Interviewer: The target is quinoprotein amine dehydrogenase, with this sequence: MKIYAYILIVLSGVLTAQCSKVTLDEICGYPSAPGGGNGEGEGNGDYNSYWYYSYEAAQLIDAETLGMETAEDFTPYTVVHLGDTLFIANIGKAGSSLLLFSIKKGERLGTLQSWQHDGGEKSFGSQIEAIVPSGNRLYVTERQSRIHVFRLPELSYLTCIGNGQWSGPVFQAQAMTVKDGLIFARDKNGMVSIYKEEDATPENYQKVNRYRRASGNGSPGNNGFASHSMQPDAEGHLLLTDYEGKKIRVLDPALVNDDMANDASIDLDDLSLSPGFKPKTLALCGDRWYATGDNDAINIYERQSNEWSKKIKTVKGYAFSQPARIYAQNDSVLWVSDTHSSKRTLVKMLVHKGEIRE

The starting design is a 77-residue minibinder: MKKKKIDPKIYKEFQKKKKAINEKYFKEYDKREEELEKARKEDSEDVPVLFKQVMETLDNDEKELDDLKKEFNKKTK

In silico complex, binder last:
């Protein structure tokens, strides 16, 4: 049954499925091109059907909703979750802090701004860039060559990889992920440095040695001085935004120091909606990739077509001015940090997906 | 895909210039960080200005490195 239905769908009409523009006013930003749906529905013959997407702001988090004194007290940046806890990097006027927020309760749980270590109070010296939970650890990078390691769930300080020096073991690691007991940190030269999680011990700030490197293949012109996002995909590759190269780098971390084997990318300059788009962060959410970067919109990558097919400036309940970071909580929820001075808002964005039959 | 071939002399010069830029700005950053930490311990009203200066130092480093990268790209096509 499925083998026959599969062959019939491929041969009879799925390949030529026509997409017509939805006439409903509330479905905005959908492509007018045919074939927008992913075809997971079981149709009877050659129907024109496609998936529609709509987006809404379910929650807005800013200084006022957090009970802060001024708008400048809160500028959301990197966001990640673990269970019900949302970790929000705050770019405060007096320095960086890590806000903890309950997703279910919709309220602030606390703030990590400083910690005791080596007989003194320590704090973030620069802007927080990456936040990565892994087992009972939380890794927090700052722009100046430090990866702080906290113990979960209590956020007690364990150690630091790097010492804030350009010549230390970590050089400006703005993007980071953890996979299979390995820390992957992208340095400012476009190289991906690899450390063993087990070597990040509480004994010192900077003695963790680089285990090895995986090349982020790019000429010096494309090595991504402003790469701010690294995450695994479903195949175990690392997706790394290449801001100046206008692409997403696709790295196989098993092929250490092999530039030819890691020489894969998705060239975003071919997208008709955003020529010259420079990607900063990427969120994988359901069937779509959502990127933020150097413009005032969220750019959508259609995984099935391998194209950036549309962008979103406005959703129901919110208009973006500078969507600087995006994070996928799950297949239906995105968190978007609008860093524009007139906004300073973290947006909980719902992704609605439905099928349209004609 | 095929690797771009780069004249070794041009690449070596680029790496030397990049190292010099980073050494300059990280030295400046070390001074700024020390000032900021002192101001935080003293609960000084200057903390916001000093933190802004740290971020400006990092921004200037990135700008000079980006300009160097553009120059290098012109020389190597």
């Amino acid at each position: 049954m499925k083998i026959y239905a599969y062959i019939l769908i491929v041969l009879s009409g799925v390949l030529t499925a026509q997409c017509s523009k939805v006439t409903l006013d509330e479905i905005c930003g959908y492509p007018s091109a045919p074939g927008g749906g992913n075809g997971e529905g079981e149709g009877n013959g050659d129907y024109n059907s496609y998936w529609y997407y709509s987006y809404e702001a379910a929650q807005l988090i800013d200084a006022e909703t957090l009970g802060m004194e001024t708008a400048e007290d809160f500028t959301p940046y990197t966001v990640v979750h673990l269970g019900d806890t949302l970790f929000i990097a705050n770019i405060g006027k007096a320095g960086s802090s890590l806000l903890l927020f309950s997703i279910k309760k919709g309220e602030r749980l606390g703030t990590l701004q400083s910690w005791q270590h080596d007989g003194g109070e320590k704090s973030f010296g620069s802007q927080i860039e990456a936040i990565v939970p892994s087992g009972n650890r939380l890794y927090v990078t700052e722009r100046q060559s430090r990866i702080h390691v906290f113990r979960l769930p209590e956020l007690s300080y364990l150690t630091c990889i790097g010492n804030g020096q350009w010549s230390g073991p970590v050089f400006q690691a703005q993007a980071m992920t953890v996979k299979d007991g390995l820390i992957f940190a992208r340095d400012k030269n476009g190289m991906v440095s690899i450390y063993k999680e087990e070597d990040a011990t509480p004994e010192n700030y900077q003695k963790v040695n680089r285990y090895r490197r995986a090349s982020g293949n790019g000429s010096p012109g494309n090595n991504g001085f402003a790469s701010h996002s690294m995450q695994p995909d479903a195949e175990g590759h690392l997706l790394l935004t290449d801001y100046e190269g206008k692409k997403i780098r696709v790295l196989d971390p098993a092929l250490v120091n092999d530039d030819m084997a890691n020489d894969a990318s998705i060239d975003l300059d071919d997208l008709s909606l955003s020529p010259g788009f420079k990607p900063k962060t990427l969120a994988l959410c359901g069937d779509r990739w959502y990127a933020t970067g150097d413009n005032d919109a969220i750019n959508i990558y259609e995984r099935q077509s391998n194209e950036w097919s549309k962008k979103i400036k406005t959703v129901k309940g919110y208009a973006f001015s500078q969507p600087a970071r995006i994070y996928a909580q799950n297949d239906s929820v995105l968190w978007v940090s609008d860093t524009h001075s007139s906004k300073r808002t973290l947006v909980k964005m719902l992704v609605h997906k439905g099928e349209i039959r004609e | 895909m095929k690797k771009k071939k780069i004249d070794p002399k041009i690449y070596k010069e680029f790496q030397k210039k990049k190292k010099a830029i980073n050494e300059k700005y990280f030295k400046e950053y070390d001074k700024r960080e020390e000032e900021l930490e002192k101001a935080r311990k003293e609960d000084s009203e200057d903390v916001p200005v000093l933190f802004k200066q740290v971020m400006e130092t990092l921004d200037n480093d990135e700008k000079e490195l980006d300009d160097l990268k553009k120059e290098f790209n012109k020389k190597t096509k």

Where does it sit?

Designer: Its two helices lie across a surface made mostly of loops. The target offers aromatic side chains at W166, F171 and F225, positive charges at R143, R146 and K188, and many polar groups between them. Structures and outcomes here all come from computer prediction, with nothing measured.

Interviewer: What does Y29F do in the binder's first helix?

Designer: It is predicted to be neutral, so the starting design remains the parent, the one each change builds on. Tyrosine rests against target Q144 and hydrogen-bonds to R146. Phenylalanine lacks the hydroxyl and only grazes Q144 and Q172, while binder D61 loses its bond to Q172. Those bonds seem dispensable here.

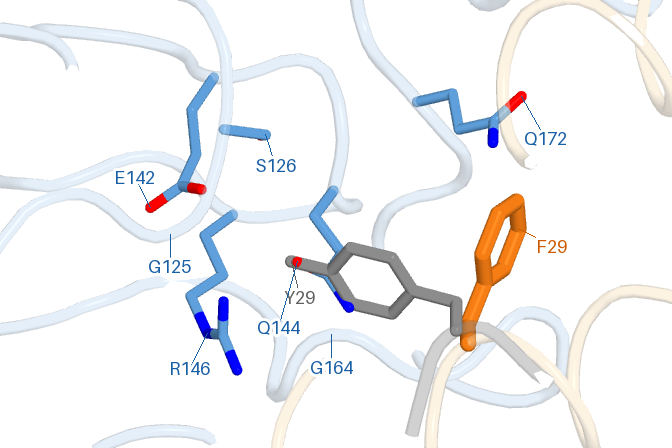
Y29F near target Q144, R146 and Q172, with the old side chain gray, the new one orange and target residues blue. Only one of the repeated predictions is pictured each time, with dashes for its possible hydrogen bonds; the description keeps to bonds found in a majority of the models.

Interviewer: And D61N+N73Y, in the second helix?

Designer: The ranking hardly moves, and neither is kept. Uncharged asparagine at 61 brushes target Q172, where aspartate makes a hydrogen bond. Position 73 goes from no stable contact to a glancing one with target G221, so the ring adds little interface.

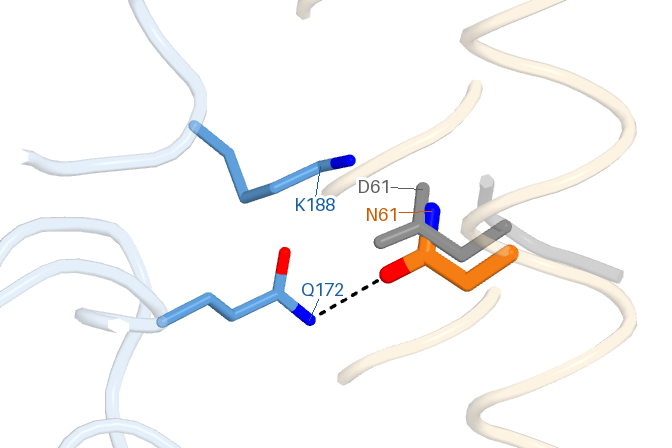
D61N beside target Q172 and K188.

Interviewer: What about reversing a first-helix charge with E23K?

Designer: That also ranks level with the parent, which stays. Both side chains lie against target W166, probably through the methylene groups they share, which would explain the indifference to charge. Binder K18 gains a hydrogen bond to the target's N189 backbone without evident benefit.

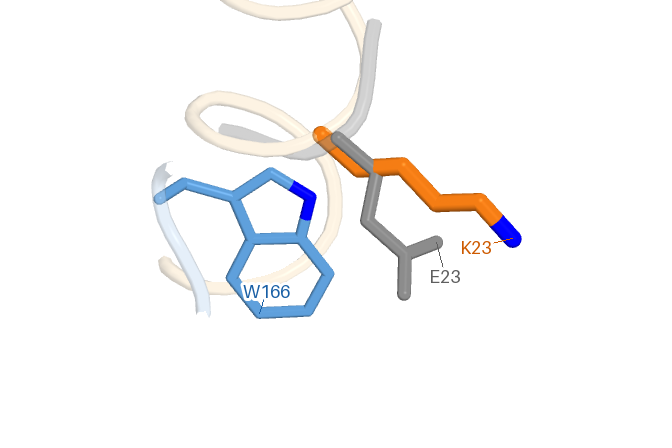
E23K beside target W166.

Interviewer: How does K18Q+M55N fare, with a change in each helix?

Designer: It ranks better and becomes the parent. Lysine 18 scarcely reaches target N189, whereas glutamine nestles against it and forms a hydrogen bond. Methionine 55 lies across target S126, Q127 and R143; asparagine hydrogen-bonds to the Q127 backbone, and its own backbone bonds to R143. Binder F14 also meets target N223. Amides plausibly suit these polar patches, though the credit cannot be divided.

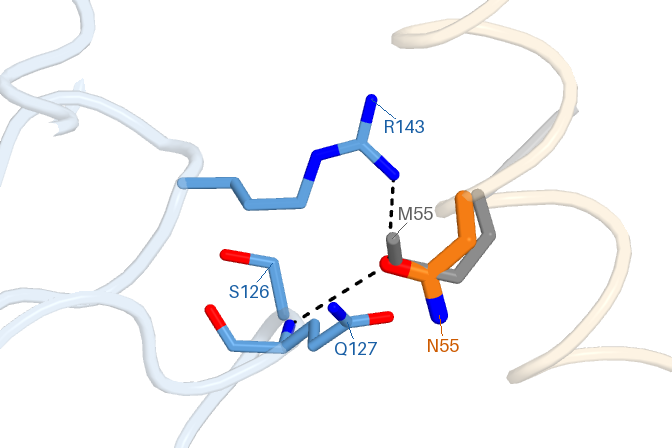
M55N among target S126, Q127 and R143.

Interviewer: What happens with V54L in the second helix?

Designer: The calculation disfavors it, so valine stays. Both residues touch target S126, and the contacts do not explain the drop.

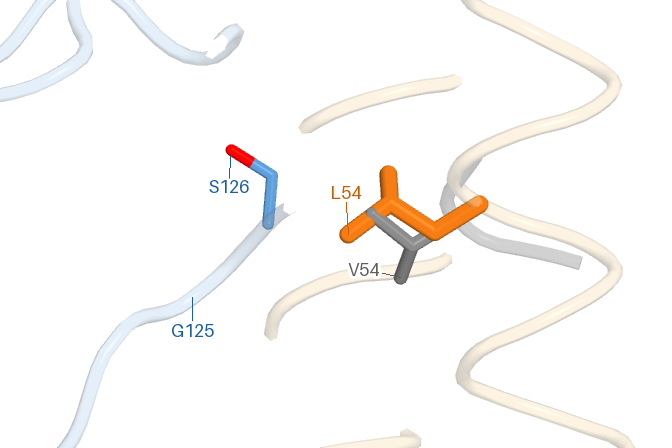
V54L near target G125 and S126.

Interviewer: And F26G, in the first helix?

Designer: It is predicted to be beneficial and is carried forward. Phenylalanine presses against target Q165, W166 and F171, while glycine just skims W166. Elsewhere, binder Y11 gains contact with target P220, as binder F14 and P48 lose target N223 and K93, respectively. The contacts offer no clear reason for the gain. Perhaps removing the ring lets the helix settle differently.

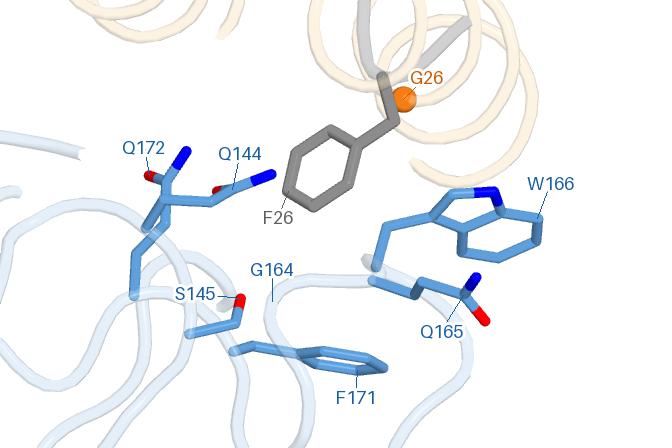
F26G with target Q165, W166 and F171.

Interviewer: What comes of D61Q+D66I in the second helix?

Designer: This design ranks far higher and is the new parent. Position 61 trades the salt bridge it now has with target K188 for a hydrogen bond to Q172. At 66, aspartate touches target F225 but sits near the negative E244; isoleucine packs against both. Binder K19, Y29 and P48 also gain contacts with target W166, S126 and K93, respectively. Replacing charge repulsion with nonpolar packing is a likely contributor, but neither change appears alone.

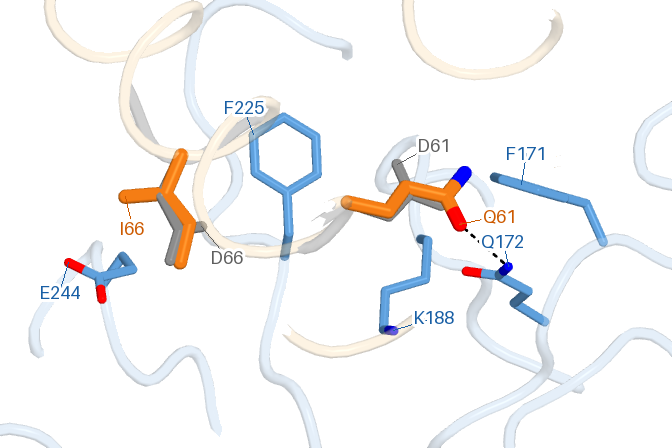
D61Q+D66I with target Q172, K188, F225 and E244.

Interviewer: How about D30H+E33R in the first helix?

Designer: It ranks far lower and is dropped. Histidine 30 keeps aspartate's hydrogen bond to target Q165, leans on that residue and adds a bond to the G164 backbone. Glutamate 33, although near the target's negative E142, forms a salt bridge with R146; arginine instead rests on G125. Binder Y29 and P48 lose their newly gained contacts. Putting a positive charge where R146 had a negative partner may be costly, though histidine could share the blame.

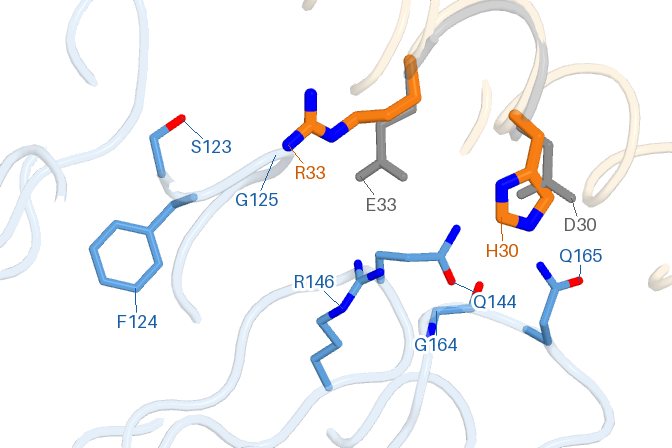
D30H+E33R near target G125, R146, G164 and Q165.

Interviewer: What does R40K+K69F do, across the two helices?

Designer: The pair is predicted to be deleterious, so the parent stands. Arginine 40 hydrogen-bonds to target S123 and the backbones of A94 and F124. Lysine, with a smaller charged head, loses the A94 bond. Lysine 69 runs along target N222, N223 and F225 and bonds to the N223 backbone; phenylalanine cannot donate that side-chain bond and shifts to N189 and G224. Binder Y29 also leaves target S126. This design alone cannot say which change matters.

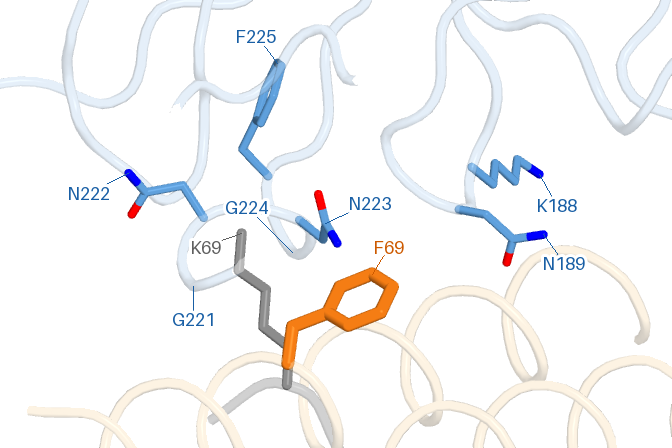
K69F among target N189, N222, N223, G224 and F225.

Interviewer: And E33Q by itself?

Designer: It ranks worse, and glutamate is retained. Glutamine is similar in size but uncharged, so the salt bridge to target R146 disappears, leaving a faint touch on G125. Binder Y29 and F72 lose target S126 and G221, respectively. This single change suggests that attraction to R146 outweighs any repulsion from target E142.

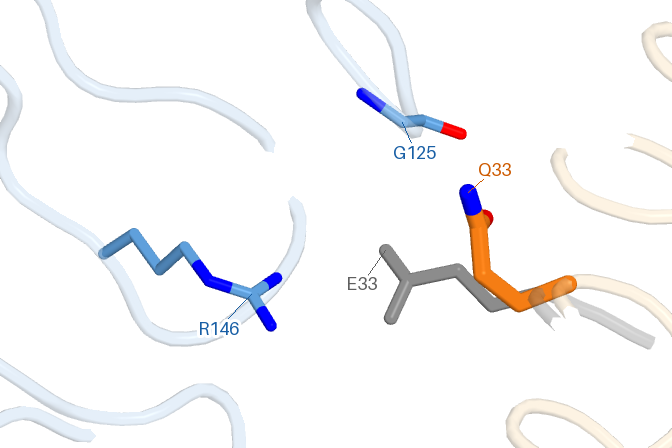
E33Q beside target G125 and R146.

Interviewer: Where does L36G+K69M land?

Designer: Lower than the parent, so it is set aside. Leucine 36, in the first helix, only grazes target G125, and glycine has no lasting contact. Methionine 69 gives up lysine's packing and backbone bond for light contact with target G221 and N222. Binder R40 loses its bond to target F124, Y29 leaves target S126, and P48 moves from target K93 to A94. Glycine may loosen the helix near R40, but its effect cannot be separated from methionine's.

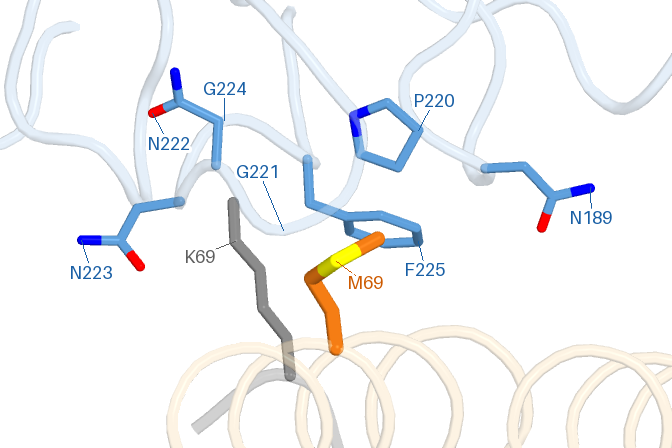
K69M near target G221, N222, N223 and F225.

Interviewer: What about G26M+L65I?

Designer: It is strongly disfavored by the calculation and is not kept. Methionine restores packing on target W166, which glycine hardly reaches. In the second helix, isoleucine 65 touches target F225 as leucine does. Binder L58 gains target Q144, Y29 loses target S126, and E33 moves away from target E142. Bulk at 26 may be unwelcome, consistent with F26G, or beta-branched isoleucine may suit the helix poorly.

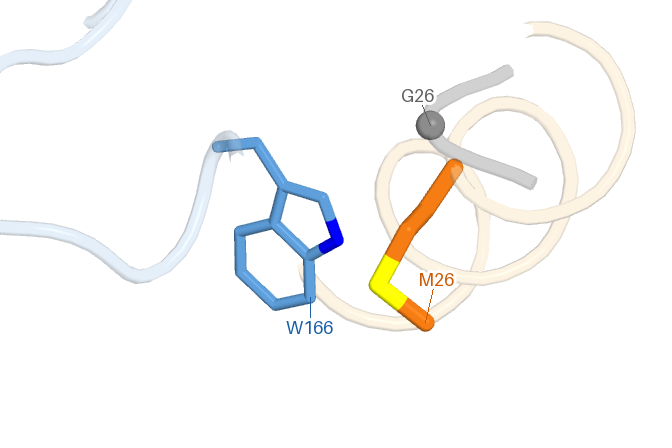
G26M beside target W166.

Interviewer: How does F14Y+N22T do in the first helix?

Designer: That design ranks much worse, leaving the parent in place. Phenylalanine 14 sits against target P220, whereas tyrosine merely brushes F225. Asparagine 22 contacts target W166 and F171 and hydrogen-bonds to N189; the shorter threonine keeps only F171. Binder K19 loses target W166 too, although L58 gains target Q144. Both changes thin their local contacts, so either could account for the fall.

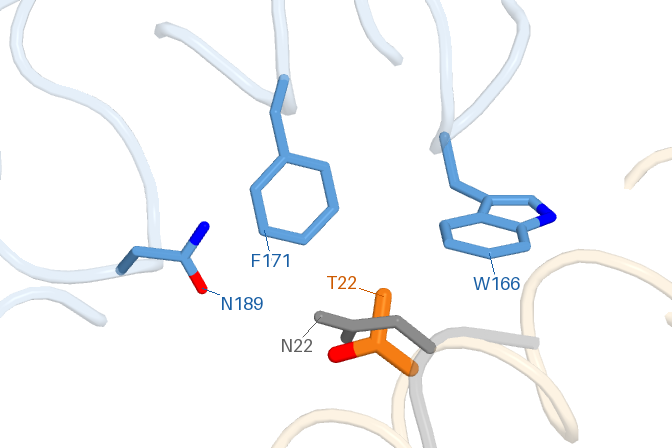
N22T with target W166, F171 and N189.

Interviewer: And D43N+K69F?

Designer: The prediction is neutral, and the parent is unchanged. Position 43, in a binder loop, has no persistent target contact with either residue. Phenylalanine 69 again gives up lysine's contacts, this time settling on target P220. Lysine therefore seems replaceable, which casts suspicion on R40K in the earlier pair, although D43N could be compensating here.

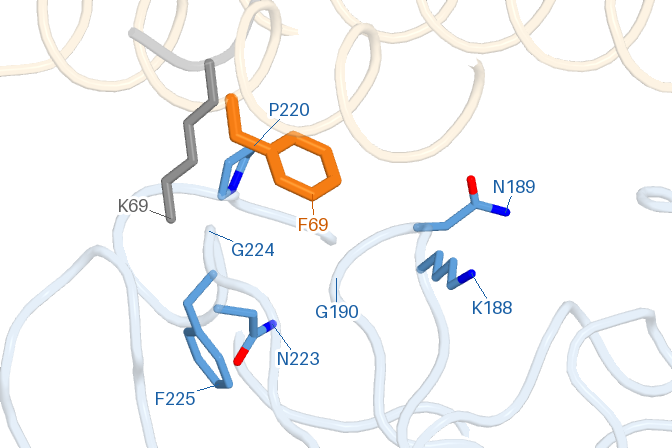
K69F near target P220, N223 and F225.

Interviewer: Which design comes out best overall?

Designer: The one carrying K18Q+F26G+M55N+D61Q+D66I. It ranks far better than the start, and its interface is predicted with confidence. Its sequence is: MKKKKIDPKIYKEFQKKQKAINEKYGKEYDKREEELEKARKEDSEDVPVLFKQVNETLDNQEKELIDLKKEFNKKTK

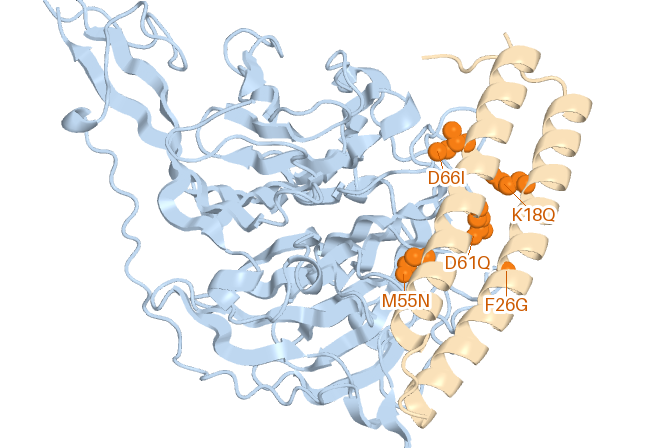
The final complex, with the target pale blue, the binder pale orange and side chains that differ from the start as orange spheres.

Interviewer: So what does this target want from a binder?

Designer: The predictions favor a negative charge at binder position 33, facing target R146, and probably arginine at 40 to reach the target backbone. They favor amides at 18, 55 and 61, against target N189, Q127 and Q172, and a nonpolar residue at 66 beside target F225 and E244, though that evidence comes from paired changes. They also support keeping binder F14 and N22 together. Binder F51's packing and D59's salt bridge to target R143 belong to the modelled interface but are never varied.

Size matters too: the predictions prefer glycine to phenylalanine at 26, and valine to leucine at 54. They argue against adding bulk at those positions, against neutralizing or reversing the charge at 33 and, more tentatively, against placing an acidic side chain next to target E244.